The target is a bacterial phage-related protein.

Target sequence: MNAKIDEELMALPEDMRARFSRIAFLIEEMSLERIREPHVKHLYGSLWEIRMTSRTGIGRALYVVTAEKNVVVVRAFVKKTRKTPRHEIGLALERAKEVLR

Starting binder sequence: SPIIPPNEGPVDPEKALRFINDLFDGYASYRRRYRRAVAALAAGAEGAEREDAEAERDASRDNMRSLRYMARLMRIILRRDGLSERFPGLHL

Modelled complex:
């Protein structure tokens, strides 16, 4: 995980990081095949999104699941927009290529 | 939906217990924050104080819904793995 993604994760409010950690645990440790609404949505290809809330806003973590069942975050941010902007999806997909090689 | 490999074996009961305790602790914390925010609004909070209380109420409510959902998923997983008797009363 590169230093820029680490900075993105640490910039999230604690409430958001806690929800991310719980969802990641369910995927990684409990081998949950499918998590649906309201926490996880499929975006494109291998890319998934976890939506997270705190009193300061709505955060999103874009991630992939490796063959080893690891949840790897490729983008994390807080935005007030309702939808994930297309450029964020594009950046996340590029980072996912490196992770999934 | 992406392909997630099937579960190769039952979940570790000790990890499950720690996760369940975290869900209950988190839920209790958000319930207190929710109640506090609602009380501030009922007491007539205004301006920035009101906006902060509304945001806290909404975020706490959403996080409680998320934790209830995760508890439901955990019950499904425990049933799948034959562990339901070890975790009776898993409800939020």
């Amino acid at each position: 995980m590169n230093a820029k993604i680490d900075e993105e994760l640490m910039a999230l409010p604690e409430d958001m990081r806690a929800r991310f950690s719980r969802i990641a645990f369910l995927i990684e440790e409990m081998s949950l095949e499918r998590i649906r609404e309201p926490h996880v949505k499929h975006l494109y290809g291998s890319l998934w999104e976890i939506r997270m809330t705190s009193r300061t806003g709505i955060g999103r973590a874009l991630y992939v699941v490796t063959a080893e069942k690891n949840v790897v975050v490729v983008r994390a941010f807080v935005k007030k927009t309702r939808k994930t902007p297309r450029h964020e999806i594009g950046l996340a997909l590029e980072r996912a290529k490196e992770v999934l090689r | 939906s992406p392909i997630i490999p099937p579960n190769e074996g039952p979940v570790d009961p000790e990890k499950a217990l720690r996760f369940i305790n975290d869900l209950f602790d988190g839920y209790a914390s958000y319930r207190r924050r929710y109640r506090r925010a609602v009380a501030a609004l009922a007491a007539g909070a205004e301006g920035a104080e009101r906006e902060d209380a509304e945001a806290e109420r909404d975020a706490s409510r959403d996080n409680m819904r998320s934790l209830r959902y995760m508890a439901r998923l955990m019950r499904i997983i425990l049933r799948r793995d034959g562990l339901s008797e070890r975790f009776p009363g898993l409800h939020l």

All structures and changes in binding described here are computational predictions, not experimental observations.

## Round 1: F19H and Y30I

Together, F19H and Y30I are predicted to be highly unfavorable for binding. In the binder's first helix, F19 lies against target R22, F25 and L26, whereas the more polar histidine touches S21 and F25. Isoleucine loses Y30's contact with target D15, and the second helix loses its polar links to target R19. Either mutation could be responsible, and neither is kept.

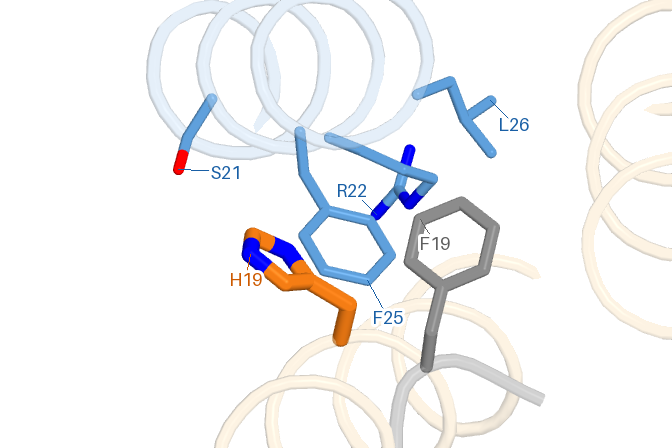
F19H beside target S21, R22, F25 and L26, with the old side chain gray, the new one orange and target residues blue. Each close-up shows one of several predicted models, with close polar atoms joined by dashes; the text goes by what most predictions agree on, which may be fewer bonds.

## Round 2: S1Q

Set against the best design so far, still the starting sequence, S1Q is indistinguishable in predicted binding. Neither residue makes a lasting target contact from the tip of the chain, and S1 stays.

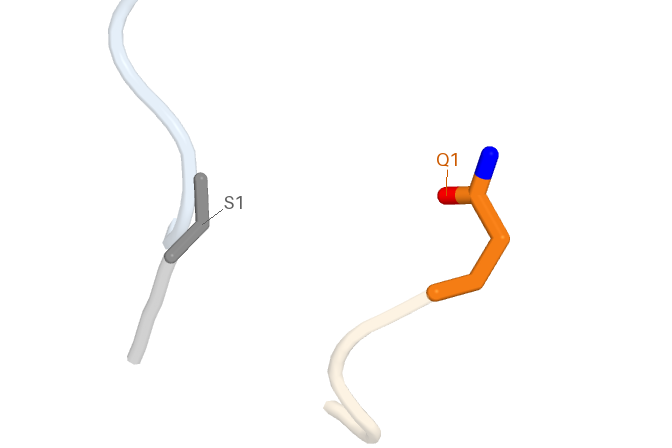
S1Q, with the old binder overlaid on the new pose and no target residue near enough to show.

## Round 3: P5R

P5R produces a gain in predicted binding. P5, in the binder's N-terminal tail, has no stable target contact, and arginine only brushes target E28 and N70. However, the pose shifts: binder P2 now meets target N2 and I5 and forms a backbone hydrogen bond with V73, in a target strand. Replacing a rigid proline may let the tail settle along that strand. P5R is carried forward.

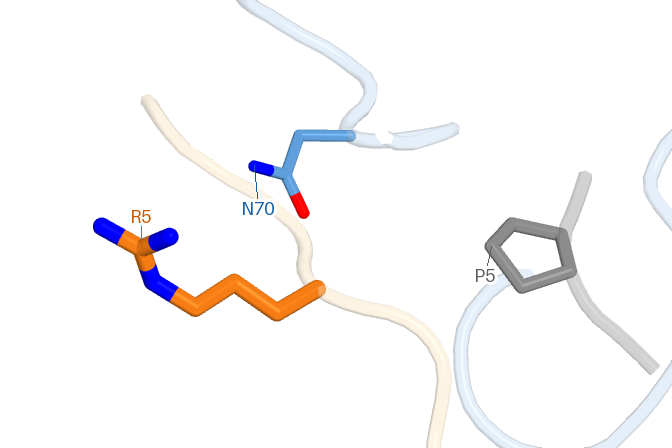
P5R near target N70, with the old binder overlaid on the new pose.

## Round 4: V11A and I77V

V11A with I77V leaves the binder's modelled hold on the target as it was. Alanine retains little of V11's contact with target E29, while valine in the second helix still reaches target E29 and M30. Both sites appear to tolerate smaller side chains, but the pair is not adopted.

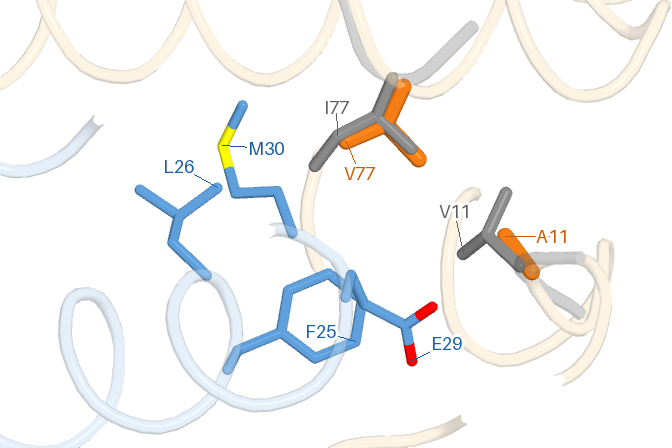
I77V and V11A with target F25, L26, E29 and M30.

## Round 5: K15R

Benchmarked against the best design so far, K15R ranks about equally for predicted binding. Lysine in the first helix grazes target F25; arginine rests against it and forms salt bridges with target E28 and E29. Exposed charge pairs compete with water, which may explain why they add nothing overall. K15 remains.

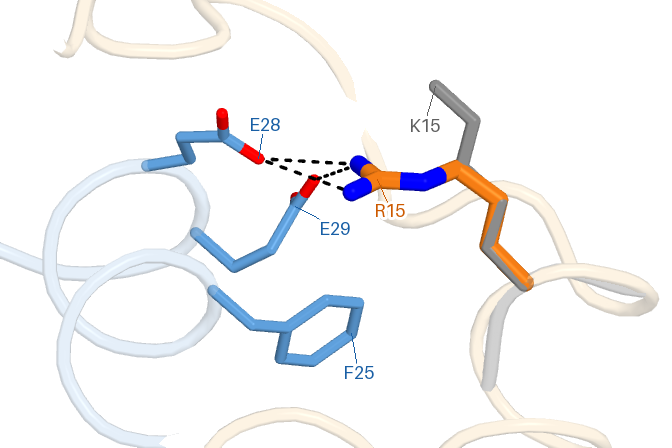
K15R with target F25, E28 and E29.

## Round 6: R5N and D22S

R5N with D22S is predicted to be unfavorable for binding. Asparagine makes only a glancing contact with target K69, and binder P2 loses touch with target N2. In the first helix, serine replaces D22's salt bridge to target R22 with hydrogen bonding. A disturbed tail or the lost charge pair could account for the decline, and both mutations are dropped.

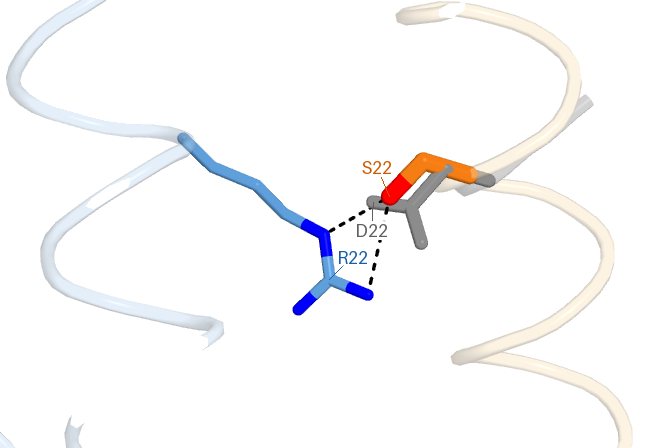
D22S beside target R22.

## Round 7: P2L and I4D

The variant carrying P2L and I4D shows inferior predicted binding. Before mutation, binder P2 and I4 form backbone hydrogen bonds with target V73 and V71, and I4 nestles among target A24, I27, E28 and V71. Neither replacement stays in contact, and binder N7 also lets go of target E28 and E29. Aspartate is a poor chemical match for this largely nonpolar site, although its effect cannot be separated from that of P2L. The pair is discarded.

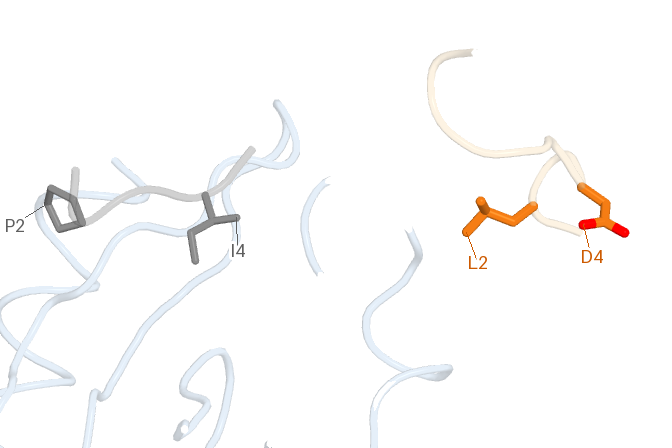
I4D and P2L, with the old binder overlaid on the new pose and no target residue within drawing range.

## Round 8: L23K and A59I

L23K and A59I together produce a large loss in predicted binding. Lysine gives up L23's light touch on target R22, while isoleucine contacts target S54 and R55 as A59 does. Binder D22 loses its salt bridge to target R22, and binder Y30 separates from target D15. A positive charge near R22 or extra bulk at position 59 might unseat the first helix. Neither mutation is retained.

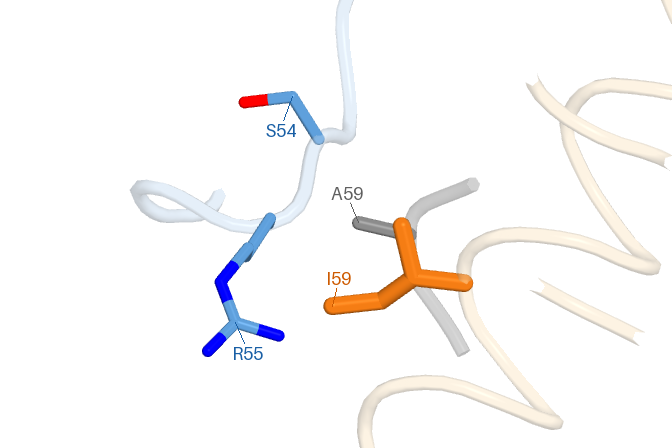
A59I against target S54 and R55.

## Round 9: A55E and I77A

With A55E and I77A, the modelled grip on the target is essentially unchanged. Glutamate might be expected to pair with target R55, yet it makes less contact than the alanine it replaces. Farther along the second helix, A77 keeps target M30 but loses E29, again suggesting little need for bulk there. The pair is not taken forward.

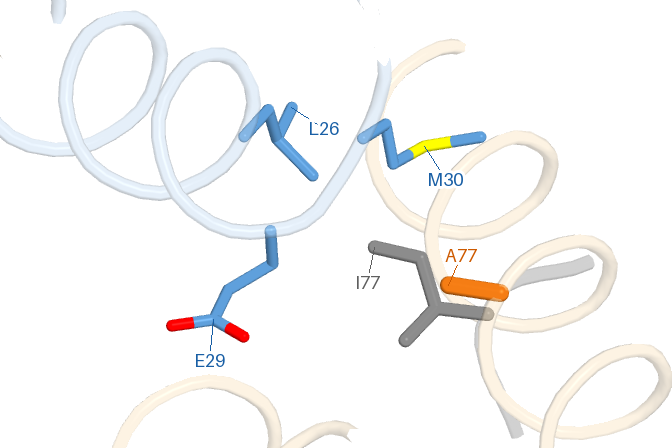
I77A with target L26, E29 and M30.

## Round 10: D62L

D62L ranks level with the best design so far in predicted binding. D62, in the second helix, forms a salt bridge with target R19 and a hydrogen bond with target T53; leucine only leans on T53. Binder S66 gains a hydrogen bond to R19, which may partly compensate. D62 stays, though its charge appears dispensable.

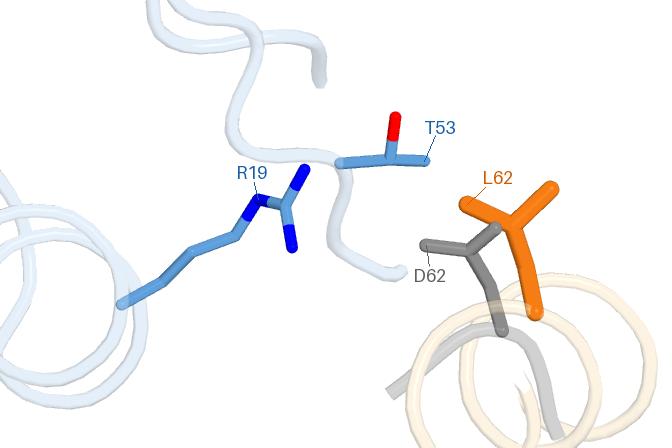
D62L with target R19 and T53.

## Round 11: Y69F and L73I

Y69F with L73I is neutral for predicted binding. Phenylalanine lacks the hydroxyl and loses Y69's hydrogen bonds to the backbone of target R34 and R36, but still lies against target H39. Isoleucine preserves L73's contacts with target L26 and M30. The lost hydrogen bonds seem to contribute little, and neither mutation is kept.

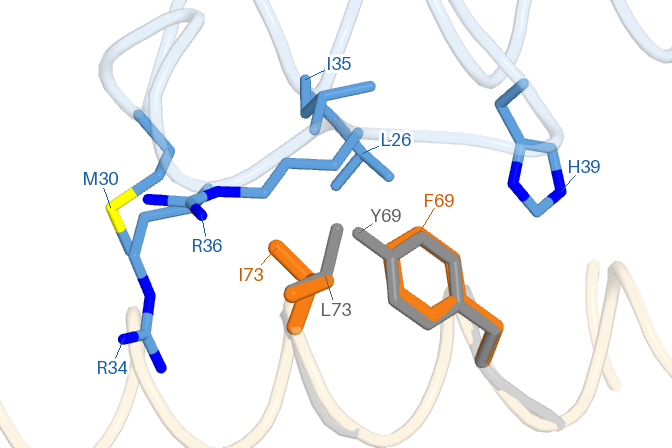
L73I and Y69F with target L26, M30, R34, I35, R36 and H39.

## Round 12: Y30F and L83M

The variant with Y30F and L83M is comparable to the best design so far in computed binding. Phenylalanine stays against target D15 without tyrosine's hydrogen bond, suggesting that this bond is expendable. Binder position 83, in a loop, has no persistent target contact with either side chain. Both mutations are set aside.

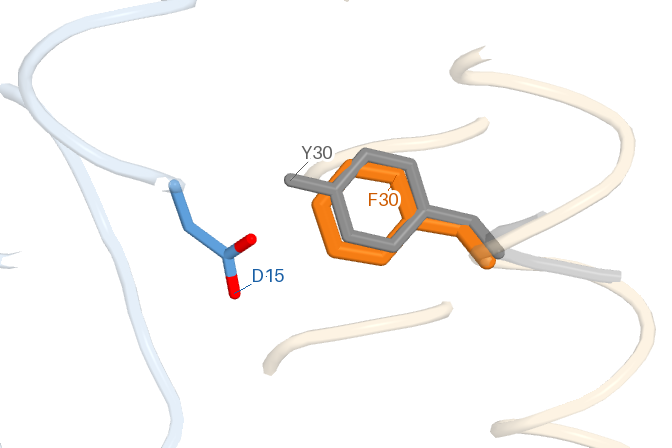
Y30F next to target D15.

## Round 13: Y30L

Y30L produces no net change in predicted binding. Leucine loses both the hydrogen bond and the packing with target D15, so even the ring appears optional. This makes F19H the likelier cause of the loss in round 1, although isoleucine need not behave like leucine. Y30 is retained.

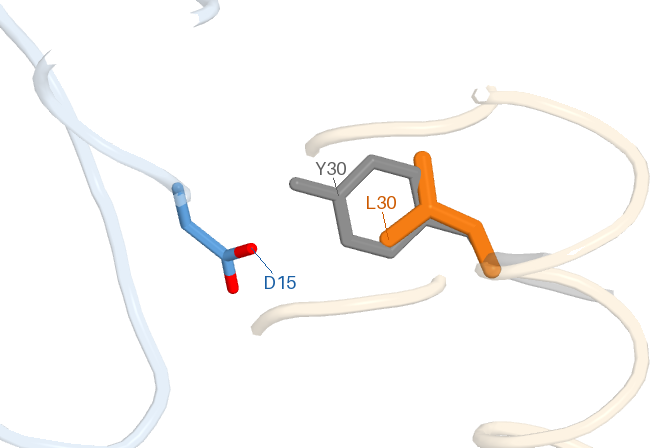
Y30L near target D15.

## Round 14: P6Q and L73D

P6Q with L73D tightens the binder's predicted hold on the target. In the tail, P6 touches target K69, whereas glutamine hydrogen-bonds to the backbone of target I27 and M30 and rests on L32. In the second helix, aspartate keeps L73's contacts with target L26 and M30 and adds a hydrogen bond to target H39, while binder S66 loses its own. Either new set of bonds could explain the gain, and both mutations are carried forward.

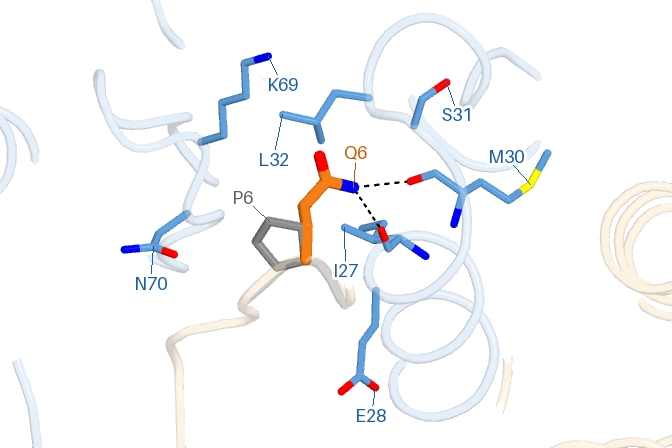
P6Q with target I27, E28, M30, S31, L32, K69 and N70.

## Round 15: Q6P

Against the new best design so far, the reversion Q6P ranks about the same for predicted binding. Proline returns to target K69, and glutamine's hydrogen bonds disappear at no evident cost. Because D73 is still present, this points to L73D as the main source of the previous gain, plausibly through its bond to target H39. Q6 stays.

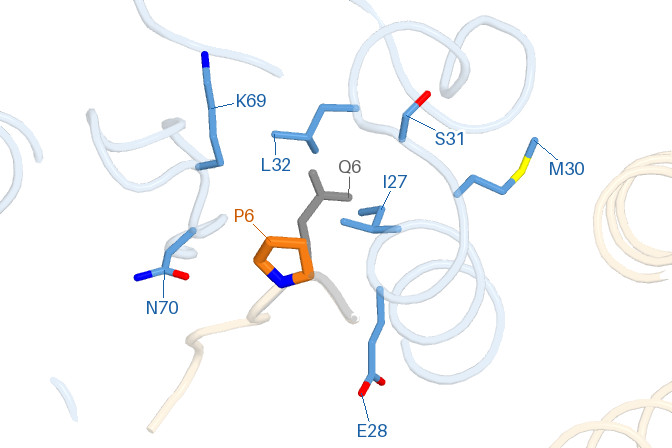
Q6P with target I27, E28, M30, S31, L32, K69 and N70.

## Round 16: Q6P and Y30F

Combining Q6P and Y30F is predicted to be neutral for binding. Proline again trades glutamine's hydrogen bonds for contact with target K69, and phenylalanine touches target D15 without bonding to it. These hydrogen bonds appear dispensable even when removed together. The combination is not adopted.

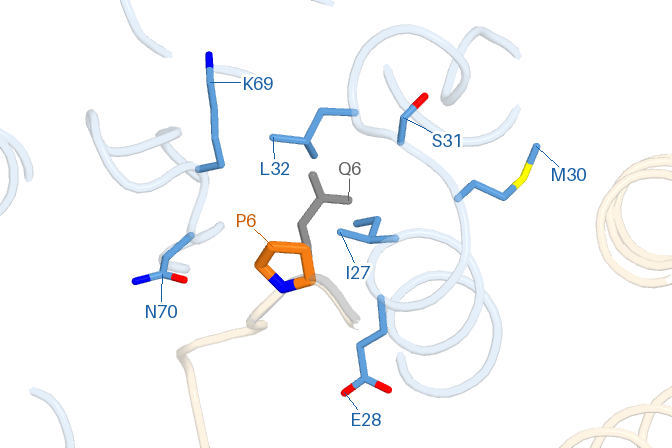
Q6P among target I27, E28, M30, S31, L32, K69 and N70.

## Round 17: N7K and M70F

The variant bearing N7K and M70F matches the best design so far in modelled binding. Lysine keeps N7's backbone hydrogen bond to target E28 and exchanges a hydrogen bond with E29 for a salt bridge. Phenylalanine retains M70's contacts with target R22, I23 and L26 and also reaches R19 and H39. Binder F19 loses target L26, however, and the tail loses some contacts, so gains and losses may cancel. Neither mutation is kept.

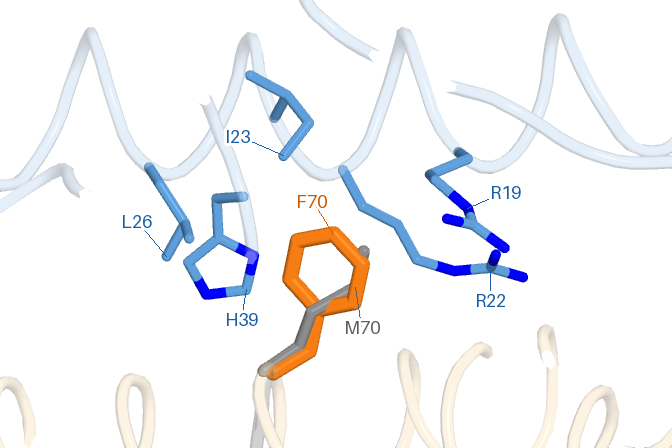
M70F with target R19, R22, I23, L26 and H39.

## What the target wants

The best design overall comes from round 14 and carries P5R, P6Q and L73D. It is predicted to bind far better than the starting design, with a confidently modelled interface.

Final binder sequence: SPIIRQNEGPVDPEKALRFINDLFDGYASYRRRYRRAVAALAAGAEGAEREDAEAERDASRDNMRSLRYMARDMRIILRRDGLSERFPGLHL

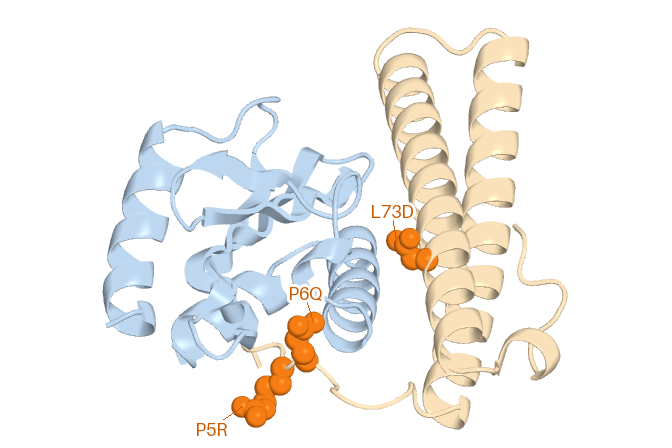
The final complex, with the target pale blue, the binder pale orange and side chains that differ from the start shown as orange spheres.

The predictions favor a binder that covers the target helix bearing R22, I23, F25 and L26 with hydrophobic side chains: phenylalanine at binder position 19 and methionine or phenylalanine at 70. Beside this patch, they favor aspartate at 73, within reach of target H39, and probably an acid at 22 to pair with target R22.

They also favor a tail laid along target V71 to V73, with proline at binder position 2, nonpolar isoleucine at 4 and arginine rather than proline at 5. Binder positions 6, 11, 30, 62, 69 and 77 tolerate the loss of individual contacts, and extra salt bridges to target E28 and E29 bring no predicted gain.

The changes to avoid are those that make binder positions 4 or 19 polar, replace P2, remove the charges at 5 and 22, put a positive charge at 23 or add bulk at 59. Each of these appears only within an unfavorable pair of mutations, so its individual cost remains an inference.